# Side-chain replacements in a nanobody against ribonuclease P protein

The target was the ribonuclease P protein component from a Peptococcaceae bacterium.

Target sequence: MGCFNILKKRRDFRKTYAGGKVVADGHLVIYYKANNLGISRFGFSVSKKVGCAVKRNKVRRILKEICRKNQEKFLNGRDYVIVSRPGIVGKSYQKVSEILLSNLRRLG

Starting nanobody, numbered sequentially along its chain: QVQLVESGGGLVQAEGSLRLSCLVSGDDVDIDLMGWYRQAPGKQREFVARIIIDDITAYADSVRGRFTISKDNSKKTLYLQMGSLQPEDTAVYYCRLLAFRGYWGQGTQVTVSS

Predicted starting complex, target first:
């Protein structure tokens, strides 16, 4: 398991949103864009419609852990921003993992 | 079937304004994932503006501060308010639904004369 790199800067989120590719369903949106770093970085955004800060932080932690454990299933050399939609609320870790990983099959 | 129809283009003088509209039709359309792109003659299609989520928006650097993206969910319409237009903004403008395979409109011409 290699290093798990977090996308932190607002500028990098904006670049990924602006010029990146997207895969989406009713629960998640995955924005991704090639970088020149030789590594992938992961950012997380949770809709305020998900709920209070505690609920949003729980969703964020779940998504982060899924990505960390499944880094090999992502395209290498990409910045990713995983955006949660309200439909994710109340789903178990296993269900969220299933949803996220099924979307990875559509990355190009 | 999903259809995207752009309108509101035309000829305008520099420093002028235009408002583009994109009407979305079709069953089960989620307009939360929409954006505007443009293609100038001889150039590749480029990103202009996008709605991300909860009305969080993103803009190309060349239009930031001059263009505003918005939507009306009840009318299933995406908008682009374009201000302080310059000849370099001349292009065919396309709306795009950022779904699994992506859908494009047929485009509307914007021409900015000096």
């Amino acid at each position: 398991m290699g290093c798990f790199n977090i996308l932190k800067k607002r500028r990098d989120f904006r670049k990924t949103y602006a010029g990146g590719k997207v895969v989406a369903d009713g629960h998640l949106v995955i924005y991704y864009k090639a970088n020149n770093l030789g590594i992938s970085r992961f950012g997380f955004s949770v809709s305020k419609k998900v709920g209070c800060a505690v609920k949003r932080n729980k969703v964020r932690r779940i998504l982060k852990e899924i990505c960390r454990k499944n880094q090999e299933k992502f395209l290498n050399g990409r910045d990713y921003v995983i955006v949660s939609r309200p439909g994710i609320v109340g789903k178990s870790y296993q269900k969220v993992s299933e949803i996220l990983l099924s979307n990875l099959r559509r990355l190009g | 079937q999903v259809q995207l129809v752009e309108s509101g283009g035309g000829l305008v003088q520099a420093e002028g304004s235009l408002r583009l509209s994109c009407l979305v039709s079709g069953d089960d359309v989620d307009i939360d994932l929409m954006g505007w792109y443009r293609q100038a003659p001889g150039k590749q299609r480029e990103f202009v503006a996008r709605i991300i989520i909860d009305d969080i928006t993103a803009y190309a650097d060349s239009v930031r501060g001059r263009f505003t993206i918005s939507k009306d969910n009840s009318k299933k319409t995406l908008y682009l308010q374009m201000g302080s237009l310059q000849p370099e903004d001349t292009a065919v403008y396309y709306c795009r639904l950022l779904a699994f395979r992506g859908y494009w409109g047929q485009g509307t011409q914007v021409t900015v004369s000096s």

All structures and binding changes described here were predicted by computation, not observed in an experiment.

## Design 1: D54W+F100M

Binder D54, in CDR2, hydrogen-bonded to target S47 and the K48 backbone, while F100, in CDR3, rested against target R106. The design came out far behind in the prediction, leaving the starting nanobody as the parent sequence. No reliable binding arrangement emerged. Tryptophan could not accept hydrogen bonds like aspartate, but either replacement may have been responsible.

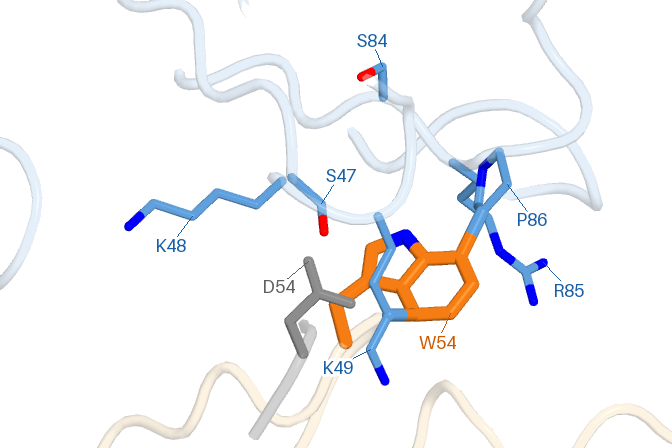
D54W near target S47, K48 and K49, with the old side chain gray, the new one orange and target residues blue. Each close-up shows one of several predicted models, with close polar atoms joined by dashes; the text goes by what most predictions agree on, which may be fewer bonds.

## Design 2: D32T

Binder D32, in CDR1, formed a salt bridge with target R85. The calculation disfavored threonine, and the parent sequence stayed. The binder's placement became uncertain, perhaps because it lost a negative charge facing a basic patch.

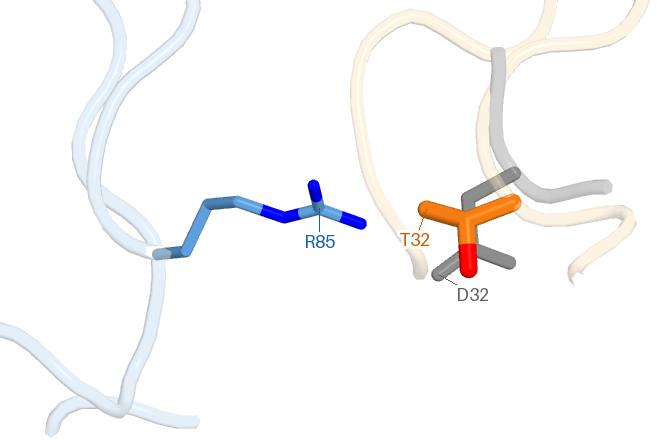
D32T beside target R85.

## Design 3: D54R

This replacement reversed the charge of the binder residue bonded to target S47 and the K48 backbone. It was far inferior by the score and was dropped. No dependable complex was predicted; repulsion from nearby target K48 and K49 was a plausible cause.

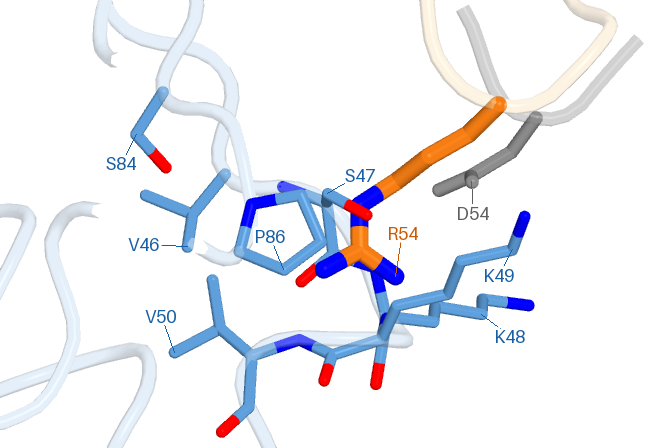
D54R laid onto the parent's pose, near target S47, K48 and K49.

## Design 4: L33W+I52M

Binder L33, in CDR1, touched target V29, and I52, in CDR2, lay against target Y17 and Y31. The pair was strongly disfavored by the calculation and discarded. The model could not place the binder with confidence. A bulky tryptophan may have crowded the target's strands, or flexible methionine may have fitted the tyrosines poorly.

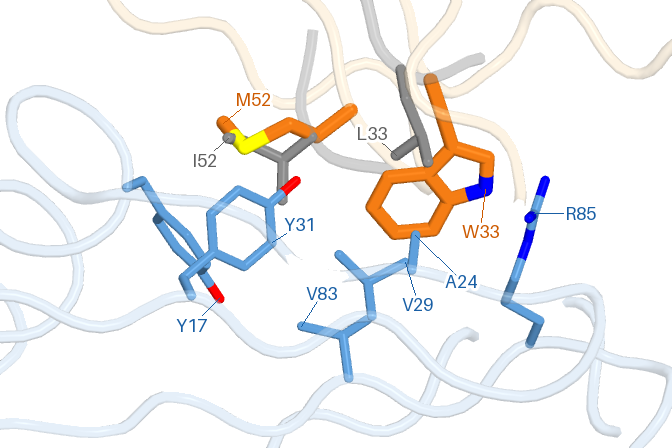
L33W+I52M among target Y17, V29 and Y31.

## Design 5: I52F

An aromatic ring replaced the binder isoleucine that met target Y17 and Y31. In the prediction this fell far behind the parent sequence, which was retained. No trustworthy contacts were available, but the result suggested that this position needed isoleucine's compact shape as well as its hydrophobicity.

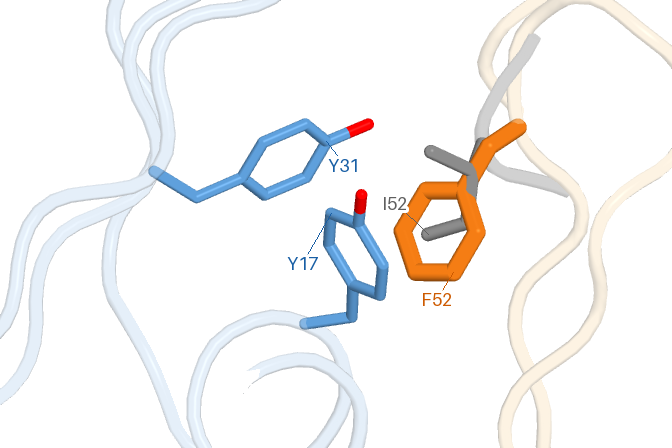
I52F beside target Y17 and Y31.

## Design 6: L33W+R50S+D54L

Binder R50, in CDR2, hydrogen-bonded to the target's Y17 backbone and leaned on Y31. Binder L33 touched target V29, and D54 bonded to target S47 and K48. By the score, the combination was greatly inferior and was not kept. Its binding geometry was unresolved. Leucine could not supply aspartate's hydrogen bonds, although no single replacement could be blamed.

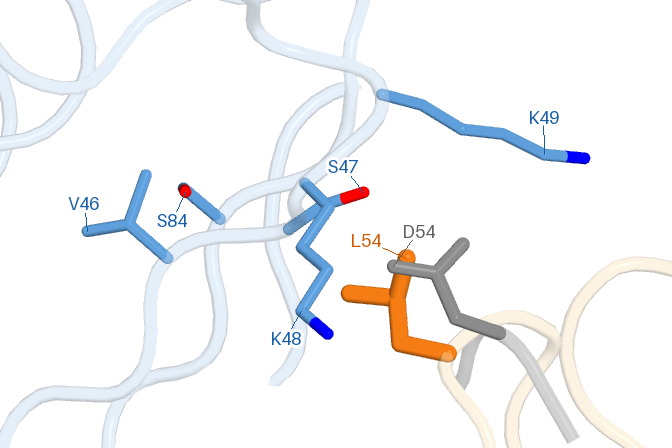
D54L near target S47, K48 and K49.

## Design 7: R50S+F100D

Binder R50 engaged target Y17 and Y31, and F100 contacted target R106. The design came out about level in the prediction, so the parent sequence stood.

The binder shifted: S50 hydrogen-bonded to target Y31, and the D100 backbone bonded to target R106. Binder L33 also reached target R85, and framework F47 reached target G20. These gains may have offset the loss of two large side chains.

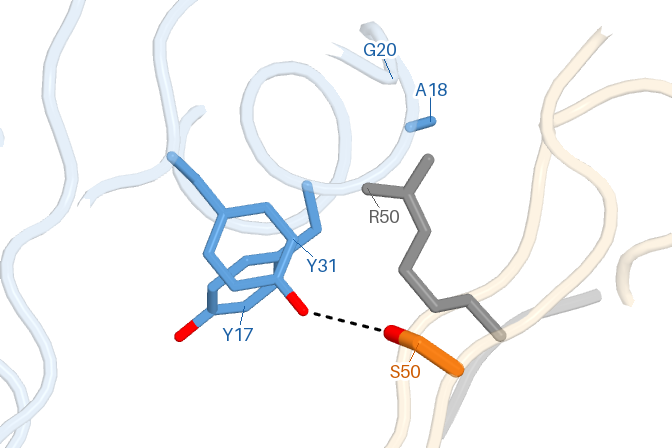
R50S with target Y17, A18, G20 and Y31.

## Design 8: D32N+R50Q+D54L

Three charged binder residues became neutral. On the target, their partners had been R85 for D32, Y17 and Y31 for R50, and S47 and K48 for D54. The calculation heavily disfavored the design, which was set aside. It had no well-defined placement, possibly because removing two acids weakened attraction to the basic surface.

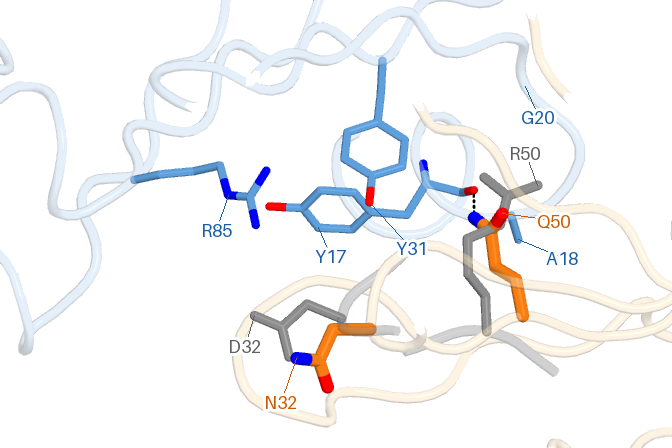
R50Q+D32N with target Y17, Y31 and R85.

## Design 9: R50M+I53D+L98W

Binder R50 contacted target Y17 and Y31, I53 in CDR2 lay against target V83 and R85, and L98 in CDR3 touched target V22. The design was roughly equivalent by the score, and the parent sequence remained.

In a shifted complex, D53 formed a salt bridge with target R85 and a hydrogen bond with S47. M50 still touched target Y31, while W98 covered target V22 and A24. Binder D32 switched from target R85 to K49, and binder I52 lost both tyrosines. The new contacts apparently balanced the lost ones.

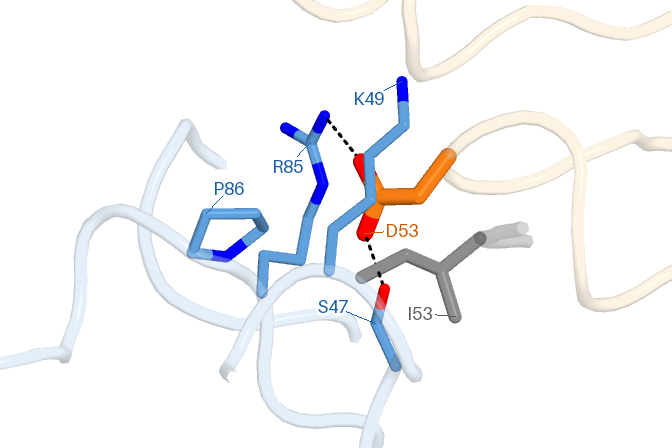
I53D near target S47, K49, R85 and P86, with the old binder laid onto the new pose.

## Design 10: L98I

Binder L98, resting on target V22, was replaced by its isomer. This design came out ahead in the prediction and became the parent sequence.

I98 still touched target V22. Elsewhere, binder D54 and A58 gained packing against target K48 and A18, respectively, while target R85 lost its salt bridge to D32 and its packing with I53. Branching closer to the backbone may have adjusted how CDR3 sat, but the contacts did not clearly explain the gain.

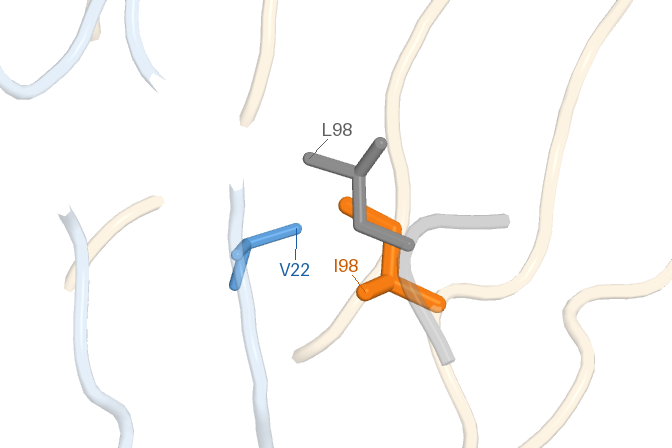
L98I beside target V22.

## Design 11: D32N+R50W+I51G

In the new parent sequence, R50 bonded to the target's Y17 backbone, while binder D32 and I51 only grazed target R85 and Y31, respectively. The design was far inferior by the score and went no further.

W50 lay against target V22 and Y31 without the hydrogen bond, N32 brushed target K49, and G51 made no lasting contact. The lost bond, the lost acid or a backbone loosened by glycine could each have contributed.

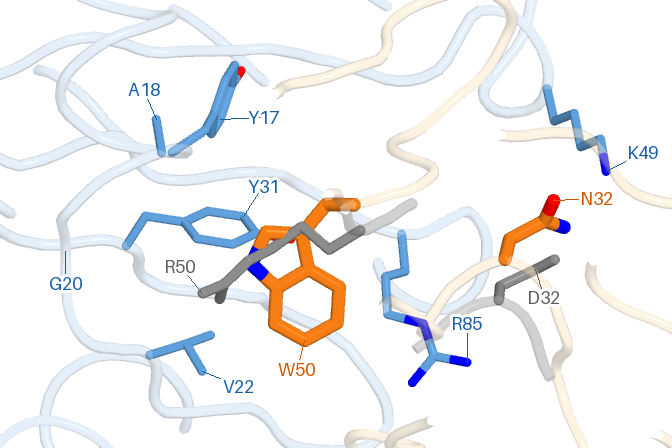
R50W+D32N with target Y17, V22, Y31, K49 and R85.

## Design 12: L33I+I53R

Binder L33 now touched target A24 and R85, and I53 sat against target S47 and V83. The prediction put the design far behind, leaving the parent sequence unchanged. No convincing complex appeared. Arginine so near target R85 may have been repelled, though its effect was not separated from that of L33I.

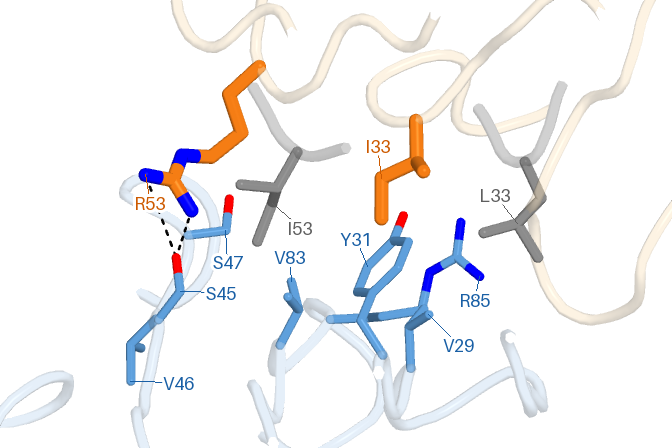
I53R+L33I with target V29, S47, V83 and R85.

## Design 13: D30N+I53L+I98L

Binder D30, in CDR1, formed a salt bridge with target R85, I53 met target S47 and V83, and I98 touched target V22. Strongly disfavored by the calculation, the design was dropped. Its contacts could not be assigned reliably. Neutralizing an acid and undoing the earlier gain at position 98 were both plausible costs.

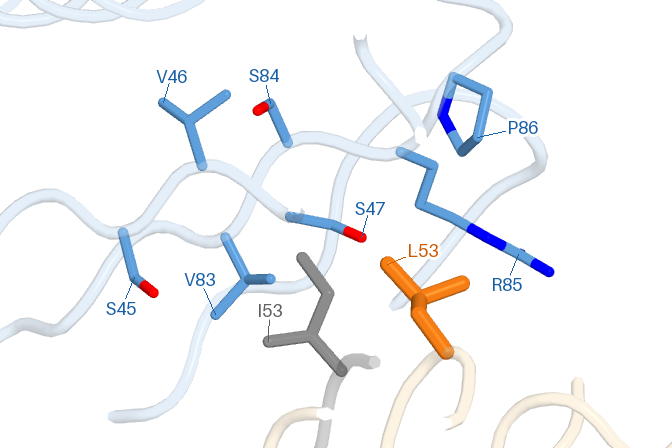
I53L near target S47, V83 and R85.

## Design 14: I56N

Binder I56, in CDR2, made only glancing contact with target Y17 and S45. The calculation neither favored nor disfavored asparagine, and it was not adopted. N56 had no persistent partner, although binder R50 gained a hydrogen bond to the target's G20 backbone. Isoleucine had probably contributed little.

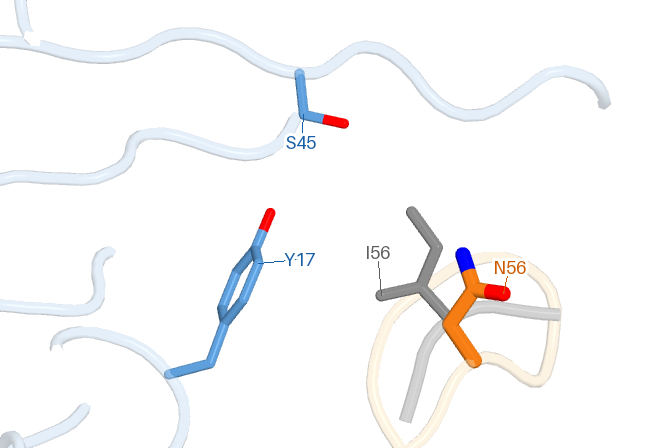
I56N with target Y17 and S45.

## Design 15: I56M+F100W

Binder I56 skimmed target Y17 and S45, while F100 rested on target R106. The pair proved superior by the score and joined L98I in the parent sequence.

M56 settled against target Y17, and the W100 backbone hydrogen-bonded to target R106. Binder D32 and D61 gained salt bridges to target R85 and R14, respectively, and R50 bonded to the target's G20 backbone; D54 lost its packing with target K48. Methionine's longer reach may have suited the tyrosine ring, but neither replacement was tested alone.

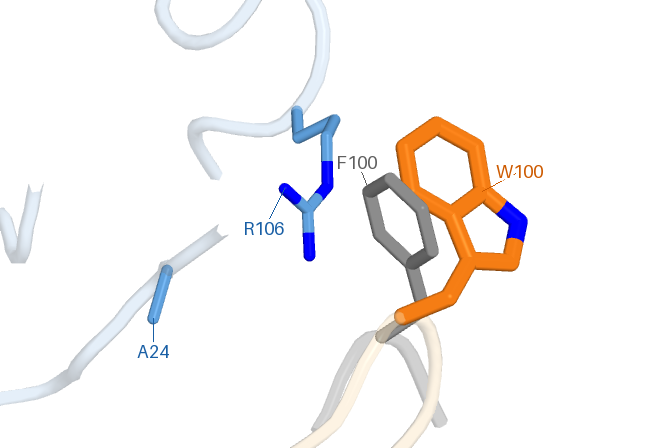
F100W with target A24 and R106.

## Design 16: M34A+I53F+G102S

Binder I53 contacted target S47 and V83, whereas M34 in CDR1 and G102 in CDR3 had no stable target partners. The calculation favored this design, and all three replacements entered the parent sequence.

F53 kept the same partners, and A34 and S102 still lacked any. The binder shifted so that D30 and D32 both paired with target K49, and F47 reached target G20. D32 gave up target R85, and D54 left target S47. The larger ring may have reseated the binder, although indirect effects of the other two replacements were also possible.

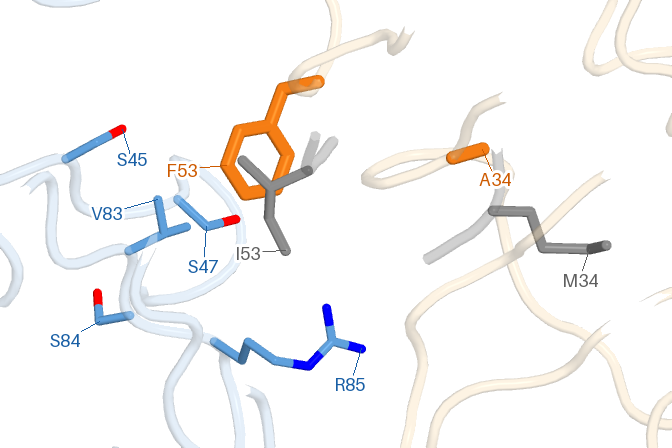
I53F+M34A with target S45, S47, V83 and R85.

## Design 17: I52E+D55F

Binder I52 lay against target Y17 and Y31, and D55, in CDR2, held target R10 through a salt bridge and a backbone hydrogen bond. The design finished far behind in the prediction and was discarded. No credible arrangement was found. Putting a charge against the tyrosines and removing the acid beside the arginine could both have hurt.

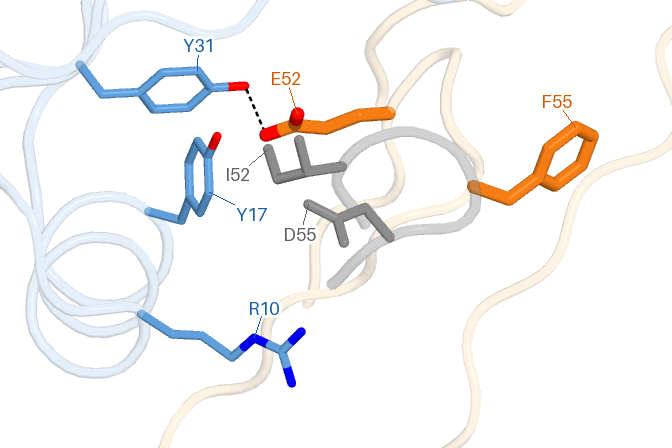
I52E+D55F with target R10, Y17 and Y31.

## Design 18: F53H

A more polar ring replaced binder F53, which touched target S47 and V83. Histidine was inferior by the score, so phenylalanine stayed.

H53 kept both contacts and hydrogen-bonded to target S45, while D54 regained its bonds to target S47 and K48. However, D30 lost its salt bridge to target K49, and binder F47 and R50 lost packing with target G20 and Y17, respectively. The added hydrogen bonds apparently did not repay those losses.

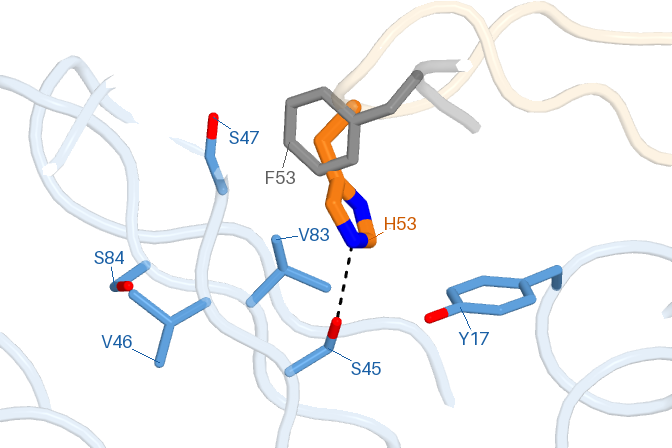
F53H with target S45, S47 and V83.

## Design 19: D32P+F53H

Binder D32 paired with target K49, and F53 rested on target S47 and V83. The calculation strongly disfavored the combination, and the parent sequence held.

P32 made no lasting contact, while H53 bonded to target S45 and touched V83. Binder D55 lost its backbone bond to target R10, and binder R64 approached the similarly charged target R14. Since F53H alone had cost less, proline probably added harm by removing the acid or constraining CDR1.

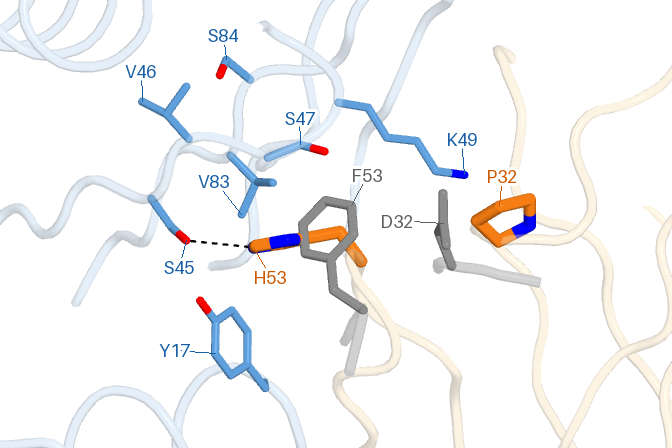
F53H+D32P with target S45, K49 and V83.

## What the predictions favored

Design 16 was the best overall and came out far ahead of the starting nanobody in the prediction, with a confidently modelled interface. It carried M34A+I53F+I56M+L98I+F100W+G102S.

Final sequence: QVQLVESGGGLVQAEGSLRLSCLVSGDDVDIDLAGWYRQAPGKQREFVARIIFDDMTAYADSVRGRFTISKDNSKKTLYLQMGSLQPEDTAVYYCRLIAWRSYWGQGTQVTVSS

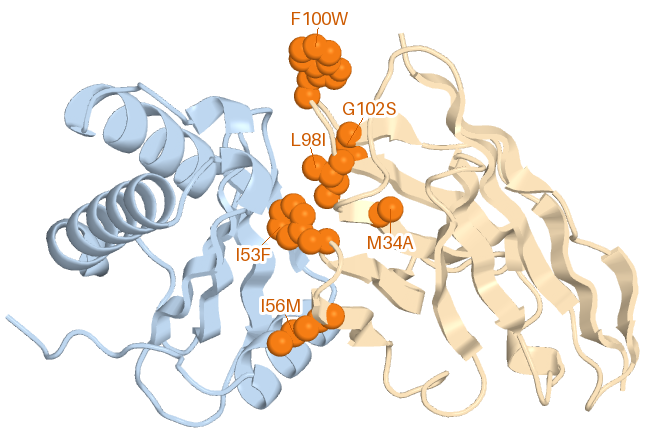
The final complex, with the target pale blue, the binder pale orange and side chains that differ from the start as orange spheres.

The predictions favored closely fitted hydrophobic side chains, mostly from CDR2. Binder I52 met target Y17 and Y31, F53 met target S47 and V83, and M56 stretched along the target helix at R10, F13, R14 and Y17. Binder L33, F47 and A58 extended this packing. In CDR3, isoleucine was preferred to leucine at position 98, where it finally touched target A24 and V29, while the I98 and A99 backbones bonded to target R85.

Around these contacts, the calculation favored acids facing the target's basic residues: binder D30 and D32 at target K49, and D55 at target R10. Binder R50 bonded to the target's Y17 backbone, although serine and methionine were each tolerated there in one combination.

The predictions argued against an aromatic ring at binder position 52, histidine in place of F53, a positive charge at 54 and loss of the acid at 32. Every design that removed an aspartate from position 30, 32, 54 or 55 came out behind, though most also carried other replacements.